The starting design is a nanobody that sits against a bacterial ADP-ribosylglycohydrolase, using its CDR2 and CDR3 loops. All structures and outcomes here come from computation, not measurement.

Target: MSHVCPICAVVLEPMPRYPRYVCENCATRAVTAEGRPLVFGNEGLSGGFIAQYADTGEPYDSHACWIDGIPCHADEHRFGGIVIEVLA

Starting nanobody: QVQLQESGGGLVQAGGSLRLSCAASGGTISDYTMGWFRQAPGKEREFVAASNRNGGITYYADSVRGRFTISRDNAKNTVYLEMNSLKPEDTAVYYCAASDWEVGIVRNDRLYDFWGQGTQVTVSS

Modelled complex:
Amino acid sequence: MSHVCPICAVVLEPMPRYPRYVCENCATRAVTAEGRPLVFGNEGLSGGFIAQYADTGEPYDSHACWIDGIPCHADEHRFGGIVIEVLA
Amino acid sequence: QVQLQESGGGLVQAGGSLRLSCAASGGTISDYTMGWFRQAPGKEREFVAASNRNGGITYYADSVRGRFTISRDNAKNTVYLEMNSLKPEDTAVYYCAASDWEVGIVRNDRLYDFWGQGTQVTVSS
């Protein structure tokens, strides 16, 4: 079965652990509630979650983000990297 | 560690065009957000353009939007900046930069870890 990005409807490979995940391009457009751009990454060699404001590099101490006004949650993928899901 | 080398700078008349190249080695550009910055004499380095890892999202500074295009050629491991309708205020040293953030378009130079040496672009009136 295929999965579609819940934001833009592009066809994606299903990930049963992350049933509401968004595509890479939609994830790139994630912003704060105030519309400021964000970057996400892993904290170190062992993983972890880190977010910062993309315009200033200041820490963003939250997993919450918005894509086209749709509330989402960003987190570390189980096997590394970042996954963003639309909130149920 | 990825190493970056810019080329393609030079002297051009206003209204003209140039294409800058940023060749990467020691790493694969598809693993990075790639960006272009520029620094004019006596000014702070400023953001010009960036492309997310897969090239599907691009972002431009307002001063260059509609005139400049960032692109990638993964087979050549190279990022380009095509500059059209050049103006004297585009005169600067142009830098290619790479960031390994997983998601997002990095717009602040402090978030880029890998930098080229720069290439001079001079636009005469």

Numbering is sequential along each chain, not by an antibody scheme. In CDR2, Asn52, Asn54 and Ile57 meet the target's helical stretch from Glu24 to Arg29. In CDR3, Trp101 lies across target strands, while Glu102 and Val103 form backbone hydrogen bonds with target Phe40. Binder residues 107, 108, 110 and 111 follow the target's Ala54–Gly57 loop.

## Design 1

Would V103T/G104L improve predicted binding over the starting baseline?

Result: No, a large setback. The variant cannot be placed reliably. Threonine brings a hydroxyl where Val103 nestles against the target's nonpolar Ala27, Phe40 and Ile82. Leucine adds bulk where Gly104 skims target Thr28, Leu38 and Val39. Either could be responsible.

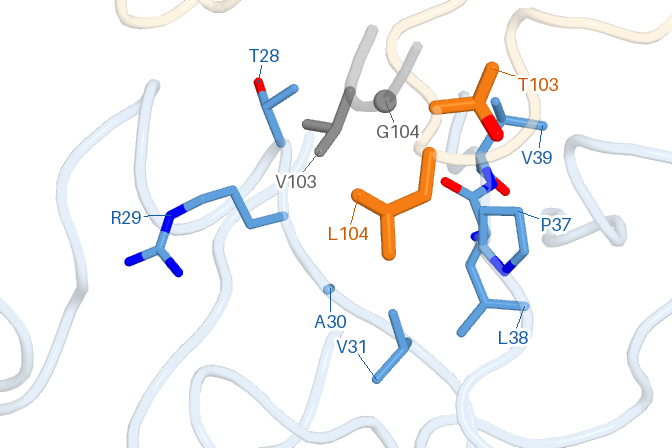
V103T/G104L overlaid on the earlier pose near target Thr28, Leu38 and Val39, with old side chains gray, new ones orange and target residues blue. Here and below, any dashes link polar atoms that lie close in one sampled model; the text goes by what most predictions agree on, which may be fewer bonds.

## Design 2

Is predicted binding better after I29V/N108T, or not?

Result: Much better, and this becomes the baseline. Residue 29, in CDR1, has no consistent contact before or after. Thr108 still rests against target Asp55 and Thr56 but lacks Asn108's hydrogen bonds to the Ala54 and Asp55 backbone. The contacts do not explain the gain, and neither swap is tested alone.

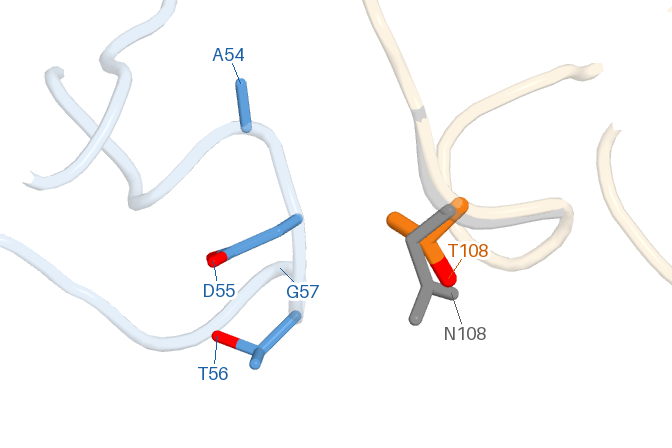
N108T beside target Ala54, Asp55 and Thr56.

## Design 3

True or false: G56S/G104A would boost predicted affinity.

Result: False; it drops sharply. No dependable pose emerges. Binder Gly56, in CDR2, only grazes target Asn25. Both designs that replace Gly104 fare badly, suggesting a need for glycine's small size or backbone freedom, though each includes another swap.

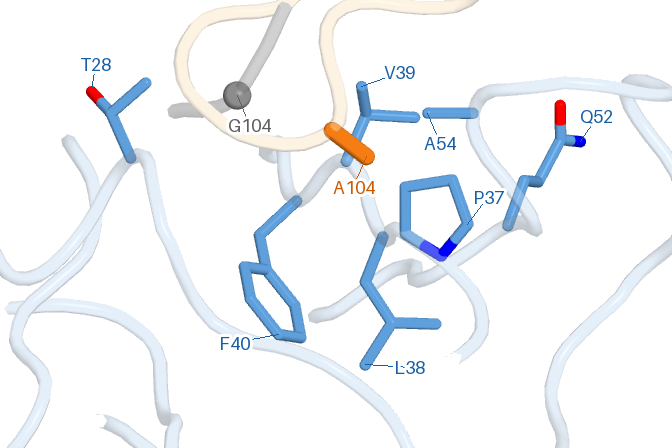
G104A overlaid on the earlier pose near target Thr28, Leu38 and Val39.

## Design 4

Would W101L improve on the baseline in the model?

Result: No, a major setback. Trp101 covers target Val39, Phe40, Gly41, Ile50 and Gln52, whereas leucine reaches only Val39. Binder Leu111 picks up Gln52, but this stretch of strands seems to need a broad, flat ring.

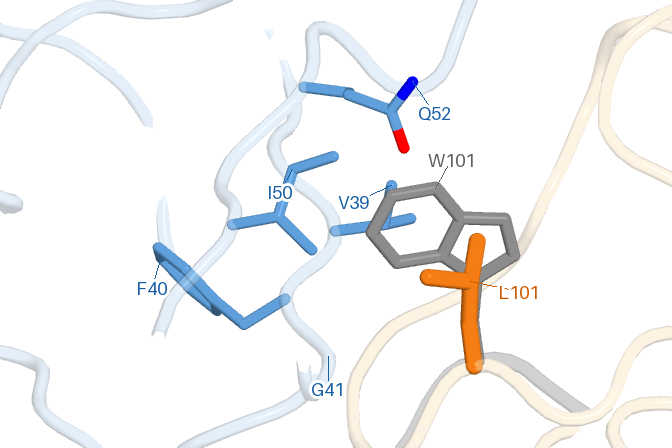
W101L against target Val39, Phe40, Gly41, Ile50 and Gln52.

## Design 5

Is modelled binding better after E102L?

Result: Not better; about unchanged, so the baseline stays. Leucine keeps glutamate's backbone bond to target Phe40 and its contacts with Gly41, Gly81 and Ile82, so the charge appears dispensable. Binder Arg53 gains a salt bridge to target Glu24 without evident benefit.

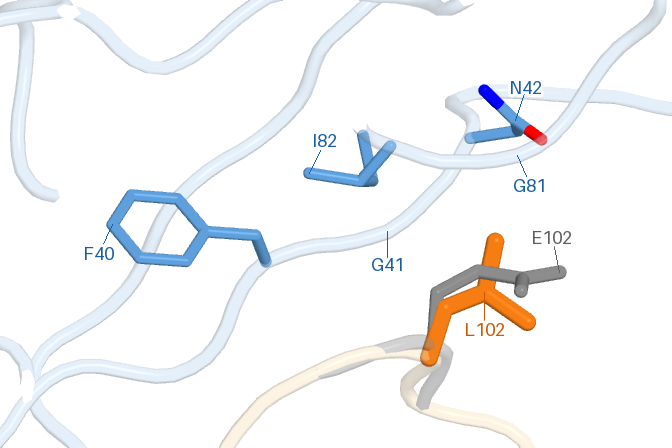
E102L near target Phe40, Gly41, Gly81 and Ile82.

## Design 6

True or false: R107K/L111K would raise expected affinity.

Result: False; it falls steeply. The model finds no trustworthy placement. In the baseline, Arg107 touches target Pro37 and Ala54, and Leu111 touches Gly57. Lysine preserves the charge at 107 but adds one at the nonpolar 111, making the latter the likelier, unproven, cause.

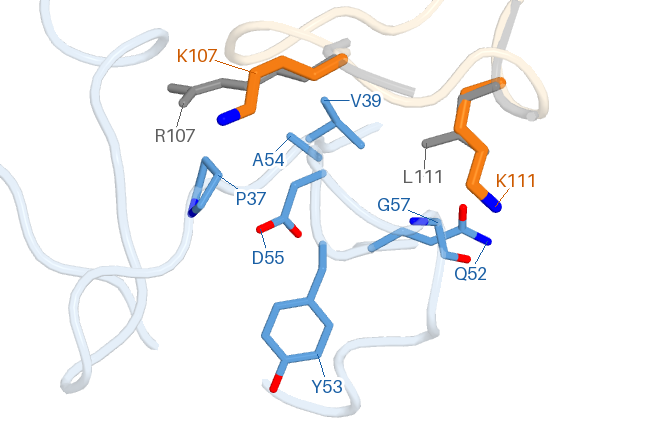
R107K/L111K overlaid on the earlier pose near target Pro37, Ala54 and Gly57.

## Design 7

Would T33P give a better predicted binder?

Result: Yes, an improvement, and the new baseline. Neither residue makes lasting target contact from this CDR1 position. Binder Arg53 forms a salt bridge with target Glu24, while Asn54 loses its hydrogen bond there. That bridge brought no gain in design 5, so proline may instead help by stiffening the binder.

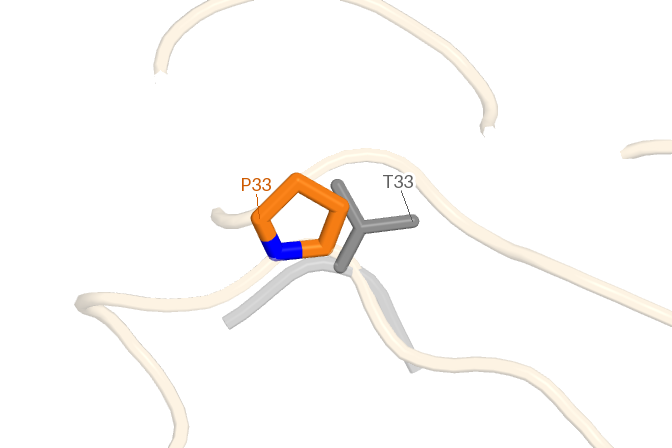
T33P, with no target residue near enough to draw.

## Design 8

Is computed binding better after E102P/T108N, or not?

Result: Not. It is far worse. The complex has no reliable pose. Asn108 was compatible with the starting pose, which points toward Pro102, although reverting 108 may also cost something. Proline lacks a backbone NH and restricts the chain, plausibly disrupting the pairing with target Phe40.

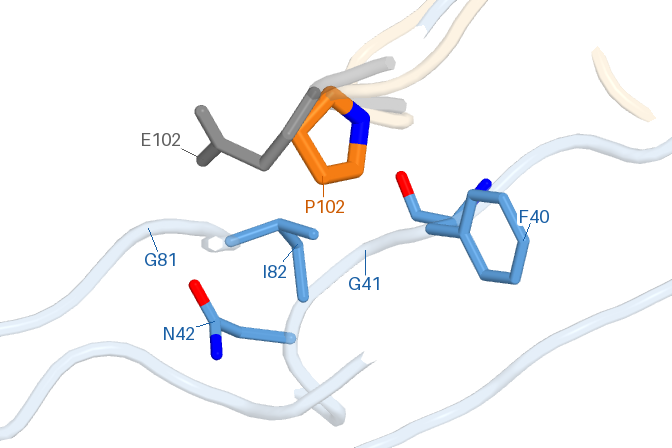
E102P overlaid on the earlier pose near target Phe40, Gly41 and Ile82.

## Design 9

True or false: R107E/R110S would strengthen predicted binding.

Result: False; it weakens. Glu107 keeps the backbone bond to target Ala54 but leaves Pro37 for Asp55, where like charges may repel. Ser110 loses arginine's hydrogen bond to the target's Thr56 backbone. Both could contribute.

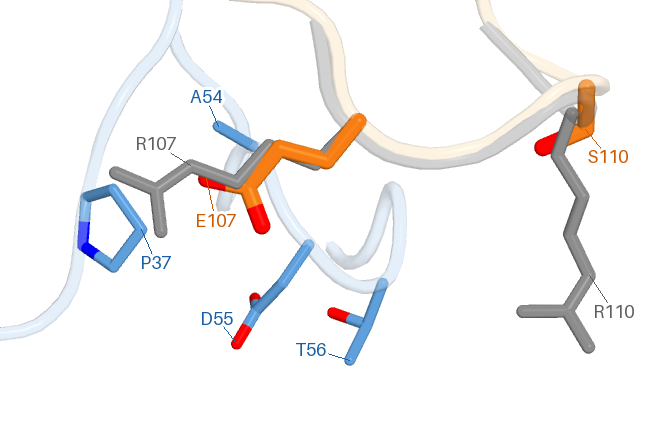
R107E/R110S near target Pro37, Ala54, Asp55 and Thr56.

## Design 10

Would replacing the baseline with I57V/R107L improve modelled binding?

Result: No, it is a lateral change. The shorter Val57 keeps target Asn25 and Thr28 but loses Arg29. Leu107 retains Pro37 and the Ala54 backbone bond and touches Asp55, while binder Leu111 reaches Ala54. A positive charge at 107 seems unnecessary.

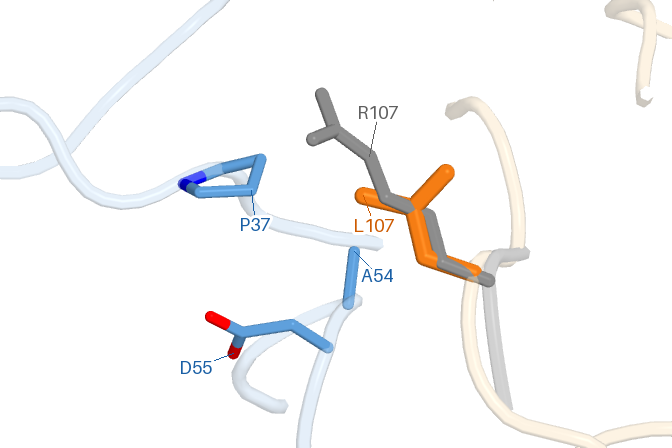
R107L beside target Pro37, Ala54 and Asp55.

## Design 11

Is predicted binding better after E102L/V106P?

Result: Better, yes, and both swaps carry forward. Leu102 preserves glutamate's contacts. Pro106 settles against target Val39, which valine only brushed, while binder Trp101 gains Ala51 and Leu111 gains Ala54. E102L alone was neutral on an earlier baseline, so proline probably contributes, perhaps by holding CDR3 in shape.

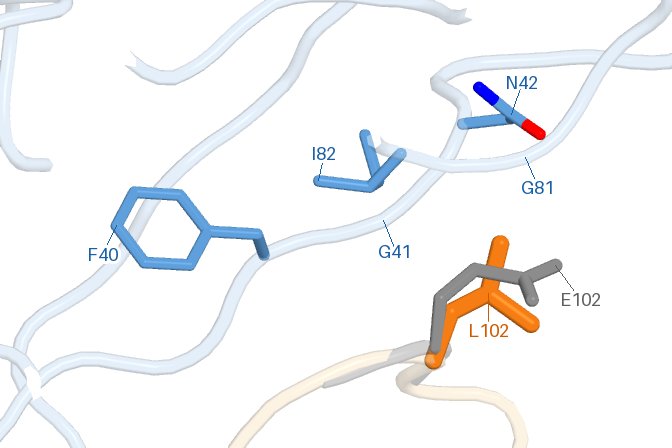
E102L alongside target Phe40, Gly41, Gly81 and Ile82.

## Design 12

True or false: L102D/R107T would boost computed affinity.

Result: False; it stays about level, and the baseline stands. Asp102 loses target Gly81, Thr107 gives up packing against Pro37 and Ala54, and binder Trp101 loses Ala51. The backbone bonds to target Phe40 and Ala54 survive, suggesting they matter more than these side chains.

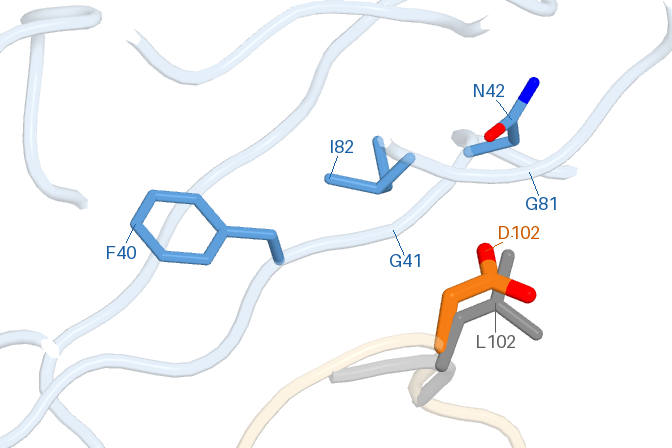
L102D near target Phe40, Gly41, Gly81 and Ile82.

## Design 13

Would I57R/T108P improve our predicted hit?

Result: No, a severe setback. The binder shifts, and both positions lose their hold. Arginine may be repelled by target Arg29, which Ile57 touched, while proline may distort the chain beside target Asp55 and Thr56. Their effects cannot be separated.

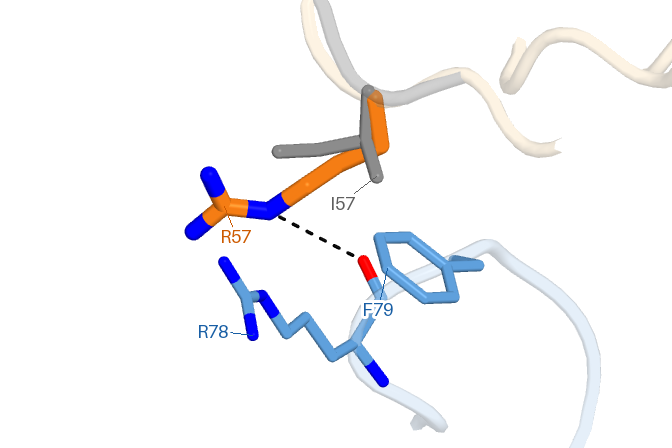
I57R near target Arg78 and Phe79, with the old binder overlaid on the new pose.

## Design 14

Is expected binding better after W101F/T108I, or not?

Result: Not better; essentially unchanged, so neither swap is kept. Phe101 holds target Val39, Phe40 and Gln52 but loses Gly41, Ile50 and Ala51. A smaller aromatic ring apparently suffices where leucine did not. Ile108 keeps target Asp55 and Thr56, so threonine's hydroxyl looks optional.

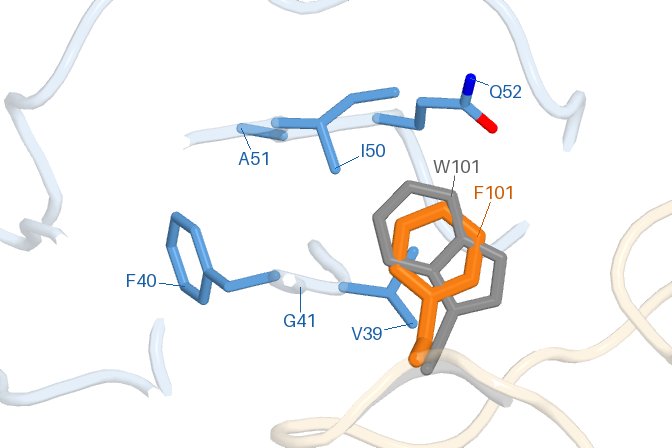
W101F against target Val39, Phe40 and Gln52.

## Design 15

True or false: I57L/W101F would increase modelled affinity.

Result: False; it holds roughly steady, leaving the baseline in place. Leu57 matches isoleucine's contacts with target Asn25, Thr28 and Arg29, and Phe101 again covers less than tryptophan. Binder Asn54 now touches target Glu24 and Leu111 touches Gln52, with no net gain.

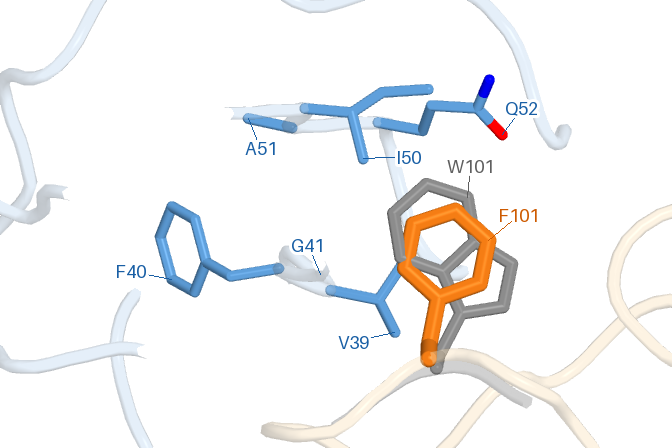
W101F near target Val39, Phe40, Ile50 and Gln52.

## Design 16

Would P106R/L111V be a predicted improvement?

Result: No, a large step back. Arg106 keeps target Val39 and adds a hydrogen bond to Gln52, but the shorter Val111 hardly reaches Ala54 and Gly57. Binder Leu102 also loses target Gly41 and Ile82, and Arg107 loses Pro37. Either swap may loosen CDR3 more than the new bond can repay.

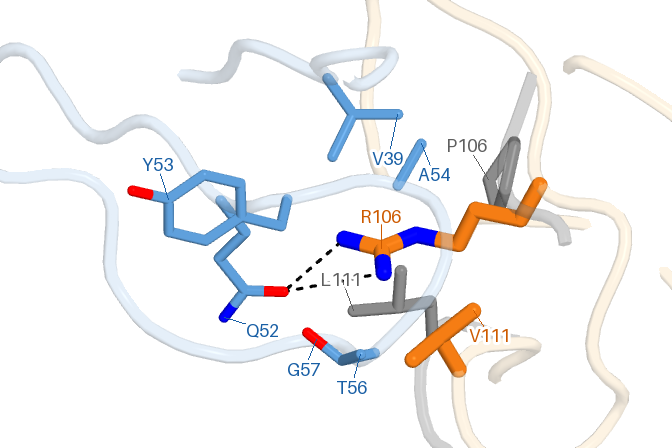
P106R/L111V near target Val39, Gln52, Ala54 and Gly57.

## Design 17

Is predicted binding better after W101F/R110G?

Result: Not better; much the same, so the baseline remains. Phe101 keeps target Val39, Phe40 and Gln52. Gly110 gives up arginine's contact with target Gly57, and binder Ile57 loses Arg29. Arg110 thus seems expendable here, casting more suspicion on Glu107 in design 9.

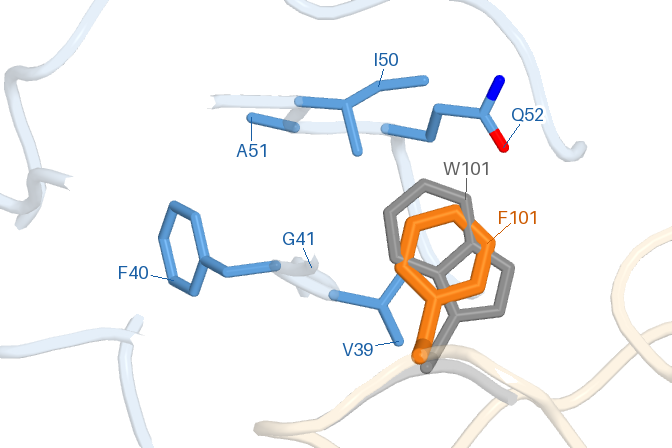
W101F beside target Val39, Phe40, Gly41 and Gln52.

## The best design

Design 11 is best overall, carrying I29V/T33P/E102L/V106P/N108T. It has a confidently modelled interface and is predicted to bind far better than the start.

Final sequence: QVQLQESGGGLVQAGGSLRLSCAASGGTVSDYPMGWFRQAPGKEREFVAASNRNGGITYYADSVRGRFTISRDNAKNTVYLEMNSLKPEDTAVYYCAASDWLVGIPRTDRLYDFWGQGTQVTVSS

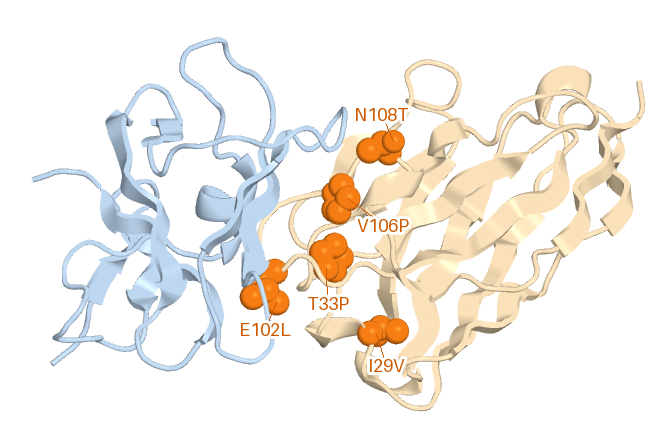
The final complex, with the target pale blue, the binder pale orange and side chains changed from the start as orange spheres.

## What does this target want?

The predictions favor an aromatic residue, tryptophan or phenylalanine, at binder position 101, over target Val39, Phe40 and Gln52. They also favor backbone pairing from 102 and 103 to target Phe40, and from 107 to Ala54. Position 102 accepts glutamate, aspartate or leucine, and 107 accepts arginine, leucine or threonine.

Against the target helix, the modelled interface uses hydrogen bonds from binder Asn52 and Asn54 and an aliphatic side chain at 57. Beside target Asp55 and Thr56, threonine or isoleucine suits 108. Proline is favored at 33 and probably at 106. Val103, Gly104 and Leu111 are safest kept, though none was changed alone.

The clearest thing to avoid is leucine at 101. On weaker evidence from paired swaps, the predictions also disfavor proline at 102 or 108, arginine at 57 or 106, and glutamate at 107.